# Tuning a nanobody against the sulfurtransferase SseA

Target, 3-mercaptopyruvate sulfurtransferase SseA from Bacillales: MQDVQQASASGSVVLIDSRYARRYAGLEEPIDAKAGHIPGAVNYFWKDVLNADGRWSGVDALEERFVKLGKDDAIIVYCGSGVSACPNVIALEEAGYTNVKLYSGSWSDWISYEENAVAIGNAEAHKDV

Starting nanobody: QVQLQESGGGLVQAGGSLRLSCAASGNISNIFGAGWYRQAPGKERELVAGIFGENLIYYADSVKGRFTISRDNAKNTVYLQMNSLKPEDTAVYYCAVFAAGGVDDDDDEEYWGQGTQVTVSS

A model of the two together, with the target as the first chain:
């Protein structure tokens, strides 16, 4: 959790929110007590690693999906409670990203602490590639 | 709607092996992936191994080469074969599955087992 607080404050570590875009944006929250996302997190919905048939995308499609990220970037991935973040972790590793970590506590843990800020909206600072 | 039954935990000496099983029942047609997590006292829960889709498999660095995750789709069961066990592997091990219900995650559900204790003595 402290590593995620530092990543959120600094912007030097890529934070990935794996949840549905409307939950990320703060437009709906059917599960957790607070809507929104960790400040600085960018949204990569975990189901988008699947193609139209519901099967895993090929490595080329995964590389294209994550093209804005550097292969050596420090990356932390989260979701609501830590399970549905795993498809993004695996997809990043298959696409050759080498510094990927999971925030197992995810959004549920983040919002349980009063000192942790919440962001809303569709976009955070996201460097163009 | 999904029930998980974990088994295979217990007490074992260092260097030994255990095989954990996680049998899923209920509304299981949409199960997309499964994982094994562990939580030692005073530590955060960590992902140990995961299997997703057909053959995408994840292992934590601390268990690579020692643990093997596998799935038997006919029995709706996920296994964790744990070899060369160390005292540091002592934890409650949780099976988790997630089911994809639709195009968004409002209908997606994460299901957790009750946990099985693994104790590795030196």

The target site combines a largely hydrophobic patch (W46, L50, W56, P87, I90), a loop spanning S81 to S84, and charged residues such as R23, E28, K47 and E93. The nanobody covers it with all three CDRs and part of its framework. Numbering is sequential along each chain, with no antibody scheme.

Every structure and outcome here comes from computation, and none was measured. Each mutant is built on, and compared with, the best design so far, called the working design.

## 1. What do L56Q and Y58H do?

Both changes are in CDR2. L56 rests against target W56, I90 and E94, and Y58 against target V89, I90 and E93.

Result: The pair is predicted to be beneficial and becomes the working design. Q56 still touches target W56 and I90, while H58 keeps I90 and hydrogen-bonds to E93. Polar side chains may suit this acidic edge of the patch, though neither change can be credited alone.

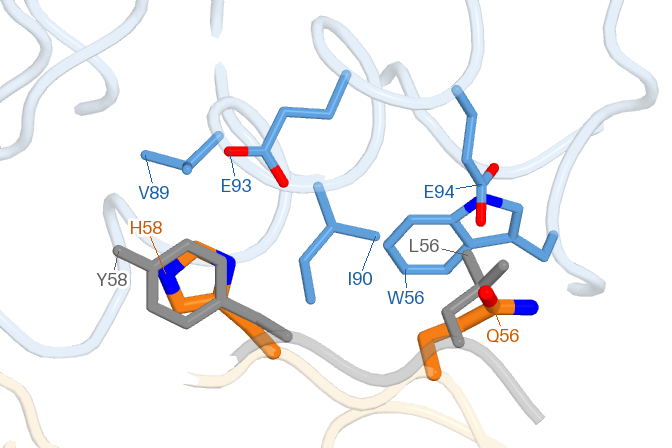
L56Q and Y58H near target W56, I90 and E93, with old side chains gray, new ones orange and target residues blue. Dashes in these pictures mark polar contacts in a single prediction; the text follows the consensus of the predictions, so the two can differ.

## 2. How does G33A fare?

G33, in CDR1, makes no steady contact with the target.

Result: This change is predicted to be strongly deleterious, so glycine stays. A33 makes no steady contact either, and framework R45 loses hydrogen bonds to the target backbone at S81 and S104. Perhaps the nanobody needs glycine's small size or flexibility here, but the contacts cannot tell us.

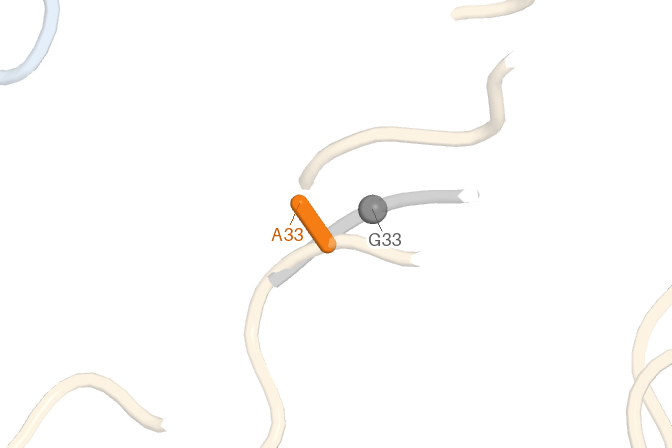
G33A, with no target residue close enough to draw.

## 3. What about V103E with D108F?

In CDR3, V103 only grazes target K47, while D108 lies against target W46 and hydrogen-bonds to it.

Result: The prediction is neutral, and neither change is kept. E103 finds no steady partner, and F108 touches W46 without the hydrogen bond. That bond may be dispensable, unless opposing effects cancel.

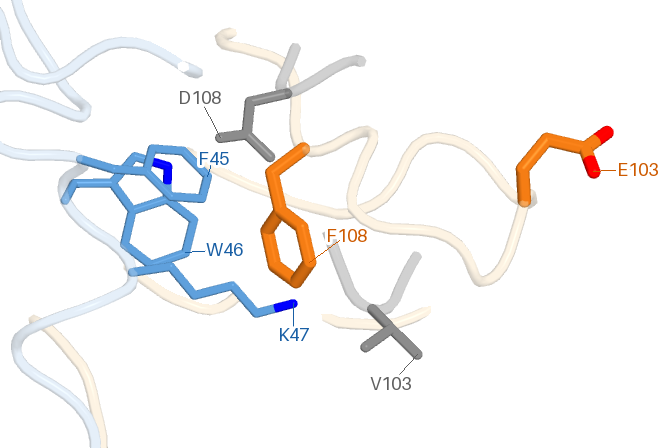
V103E and D108F near target F45, W46 and K47.

## 4. What happens with D107N?

D107 belongs to a run of acidic CDR3 residues and just brushes target P30.

Result: Predicted to be beneficial, D107N joins the working design. N107 sits against target R23 and P30 and hydrogen-bonds to E28. The likely reason is that an amide can donate a hydrogen bond to glutamate, which aspartate would repel.

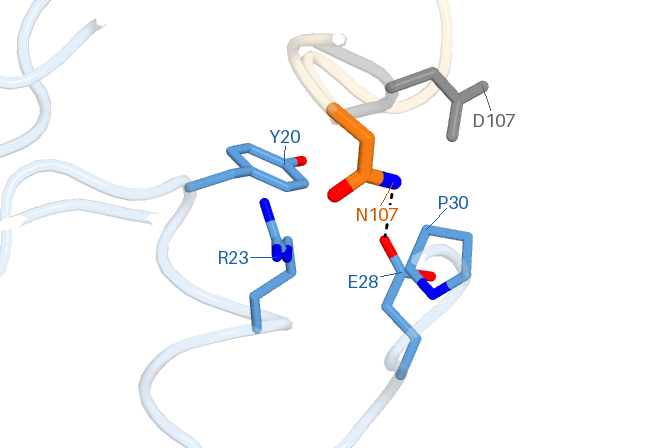
D107N among target Y20, R23, E28 and P30.

## 5. How do D105E and E110D fare?

In CDR3, D105 now has only glancing contact with target Y20 and E28. E110 hydrogen-bonds to the target backbone at S81, V83 and S84, and to both serine side chains.

Result: Together they are predicted to be deleterious and are dropped. E105 makes a backbone hydrogen bond with target K47, but D110 retains just a bond to S81 and contact with V83. The shorter reach at 110 is a plausible cause, though this pair does not isolate it.

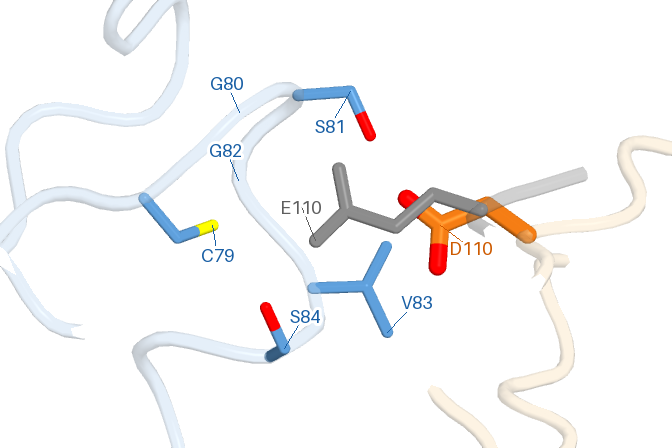
E110D beside the target loop from C79 to S84.

## 6. What do A100L and E110D do?

A100, in CDR3, touches target W46, and E110 holds the target's S81 to S84 loop.

Result: The predicted effect is deleterious, leaving the working design unchanged. L100 finds no partner beyond W46, and D110 again loses most of glutamate's hydrogen bonds. Suspicion falls on the shared change, without clearing leucine.

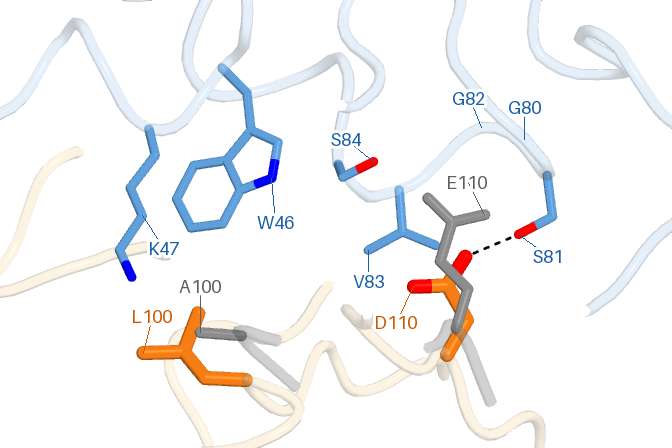
A100L and E110D near target W46 and the loop from G80 to S84.

## 7. What about Q56F with V97I?

Q56 leans on target W56 and I90. V97, at the base of CDR3, hardly reaches target V83.

Result: This mutant is predicted to be strongly deleterious and is discarded. Its modelled placement is too uncertain to read contacts from, so they offer no explanation, and either change could be responsible.

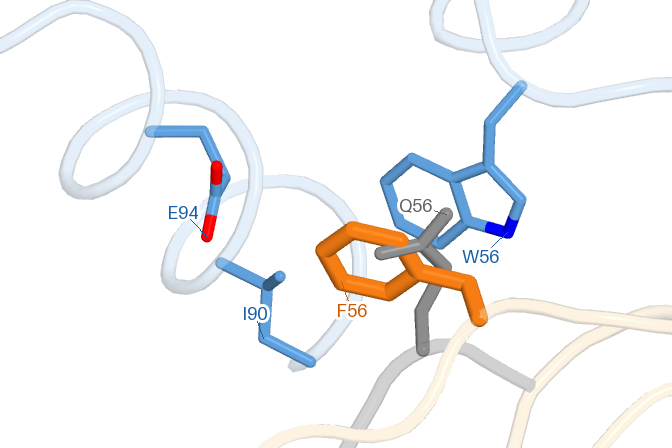
Q56F near target W56, I90 and E94.

## 8. What does Q56Y do?

This single change puts an aromatic ring where glutamine meets target W56 and I90.

Result: Tyrosine is predicted to be strongly deleterious, so Q56 remains. Y56 touches both residues and adds target E94, yet framework Y37, R45 and L47 each lose a contact. A bulky ring may shift the whole nanobody, which would also fit the phenylalanine mutant.

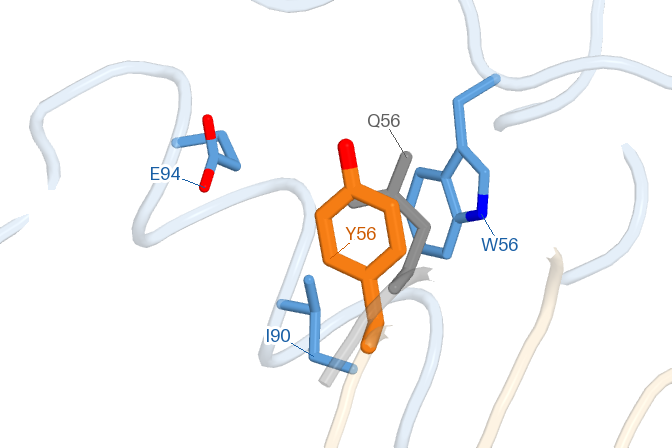
Q56Y near target W56, I90 and E94.

## 9. How does H58F fare?

H58 lies against target I90 and hydrogen-bonds to target E93.

Result: A strongly deleterious effect is predicted, and the change is rejected. F58 touches target V89 and I90 but loses E93, while several framework contacts disappear. Losing E93 may matter, as may fitting a larger, nonpolar ring here.

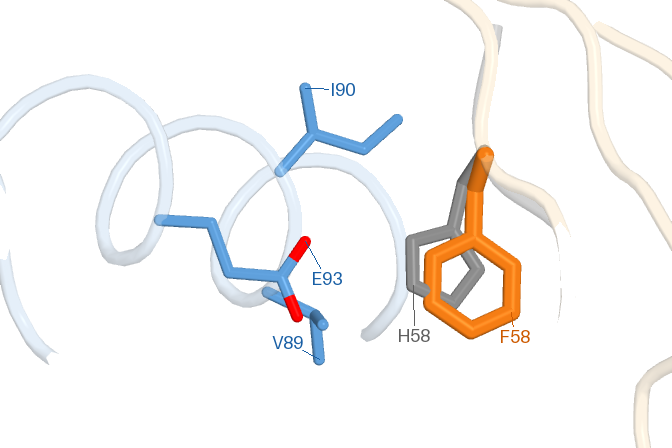
H58F near target V89, I90 and E93.

## 10. What does E110D do by itself?

Here the only change shortens the glutamate that holds target S81, V83 and S84.

Result: Alone, it is predicted to be deleterious, and E110 stays. D110 keeps the bond to S81 and contact with V83, but none of the bonds to the target backbone. With charge unchanged, reach is the likely issue, and it could account for mutants 5 and 6.

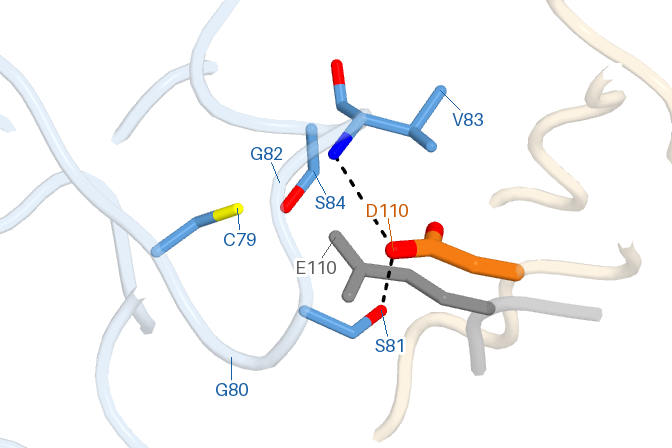
E110D beside target S81, V83 and S84.

## 11. What happens with D106L and E110N?

D106, in CDR3, rests on target Y20 and F45 and forms a salt bridge with K47. E110 is bonded into the target's serine loop.

Result: The combination is predicted to be deleterious and is set aside. L106 keeps only target Y20, and N110 has the same reduced contacts as aspartate. Both the lost salt bridge and the shorter side chain may contribute.

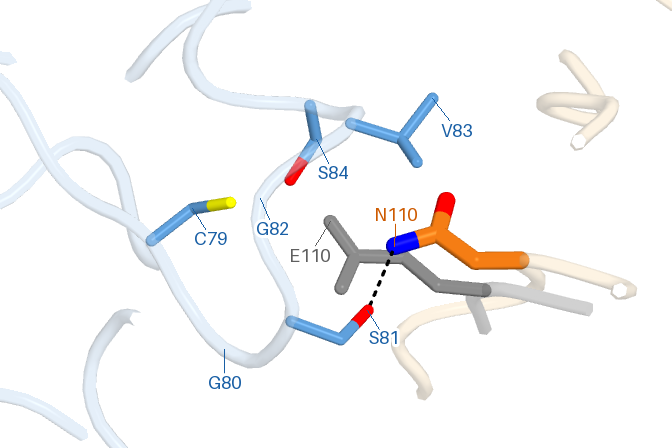
E110N beside target S81, V83 and S84.

## 12. What do H58I and D108P do?

H58 touches target I90 and D108 touches target W46. They hydrogen-bond to E93 and W46, respectively.

Result: Predicted to be beneficial, both changes enter the working design. The two hydrogen bonds vanish, but I58 lies across target V89, I90 and E93, and P108 stays against W46. Nanobody F52 gains target W46, L50 and W56 while losing C86. Better packing or a stiffer CDR3 could explain the gain. Evidently the E93 bond is not essential in this combination.

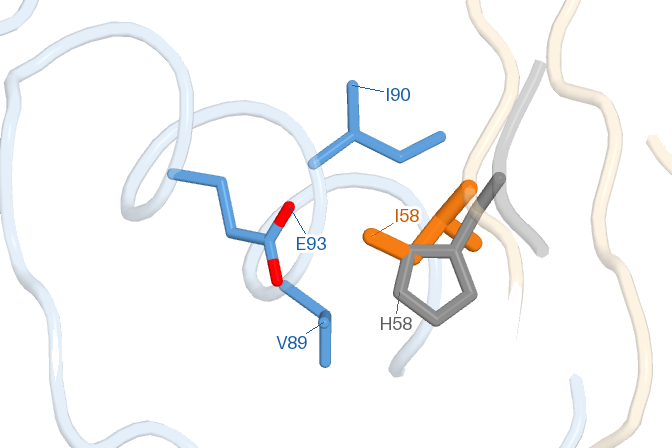
H58I near target V89, I90 and E93.

## 13. What about I58R with D105W?

I58 spans target V89, I90 and E93, while D105 now skims target W46 and K47.

Result: The prediction is deleterious, so neither is adopted. R58 forms a salt bridge with target E93, and W105 lies against W46 and K47. However, nanobody F52 trades target W46 and L50 for C86 and I90. One or both large side chains may disturb the fit.

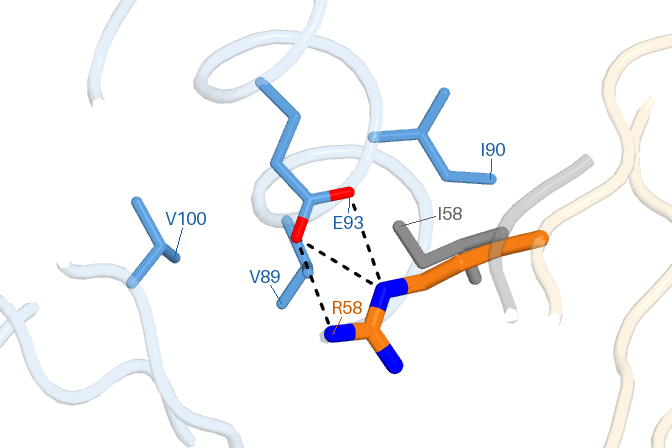
I58R near target V89, I90 and E93.

## 14. How do I58A and D106P fare?

I58 covers target V89, I90 and E93. D106 touches target Y20 and F45 and pairs with K47.

Result: These changes are predicted to be deleterious and go no further. A58 reaches only target I90. P106 keeps the aromatic contacts but loses the salt bridge, and neighboring N107 lets go of target Y20, E28 and P30. Lost packing and a reshaped CDR3 are both plausible causes.

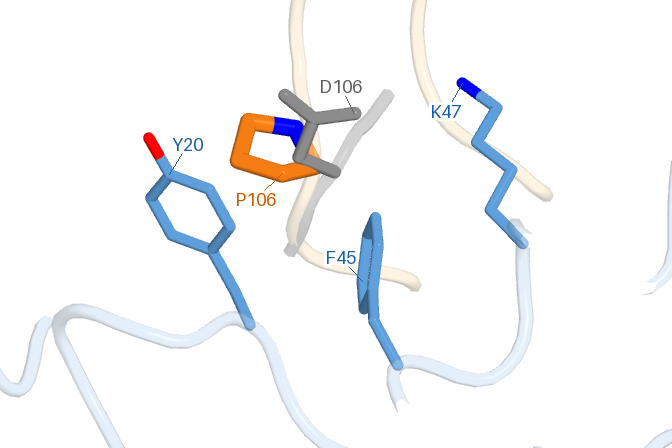
D106P near target Y20, F45 and K47.

## 15. What happens with I58H and D105T?

Histidine returns in place of the isoleucine on target V89, I90 and E93. Threonine replaces D105, which makes only slight contact with target W46 and K47.

Result: The pair is predicted to be beneficial and is carried forward. H58 keeps all three contacts and restores the hydrogen bond to target E93, while T105 hydrogen-bonds to K47. Either new bond, or both, may account for the gain.

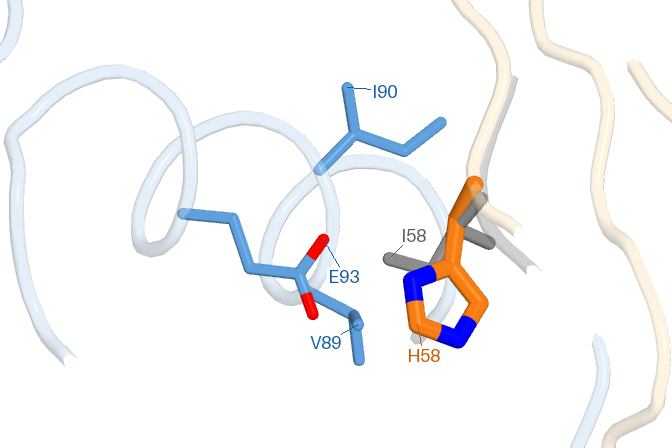
I58H near target V89, I90 and E93.

## What this target wants

Mutant 15 is the best design overall, carrying L56Q, Y58H, D105T, D107N and D108P. It is predicted to be far better than the start, and its interface is modelled with confidence.

Final nanobody: QVQLQESGGGLVQAGGSLRLSCAASGNISNIFGAGWYRQAPGKERELVAGIFGENQIHYADSVKGRFTISRDNAKNTVYLQMNSLKPEDTAVYYCAVFAAGGVDTDNPEEYWGQGTQVTVSS

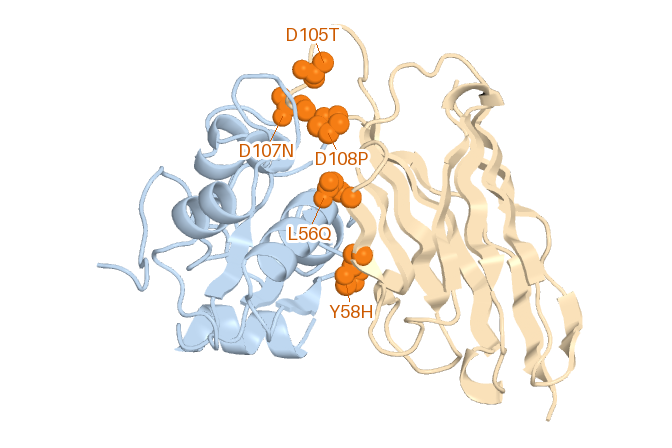
The final complex, with the target pale blue, the nanobody pale orange and side chains that differ from the start as orange spheres.

Nanobody F32, F52 and F98 cover the hydrophobic patch around target W46, while framework Y37, R45, L47 and W112 support the interface. None of these was varied.

The predictions most clearly favor a full-length glutamate at nanobody position 110 for the target's serine loop, asparagine at 107 beside target E28, and glycine at 33. They also favor glutamine at 56 and a medium-sized residue at 58 that reaches target E93, such as histidine. With support only from paired changes, they favor T105 and D106 facing target K47, and P108 against target W46.

They argue against aromatic rings at 56, phenylalanine at 58, alanine at 33 and shortening at 110. Added local contacts appear to help only when the rest of the nanobody stays well seated.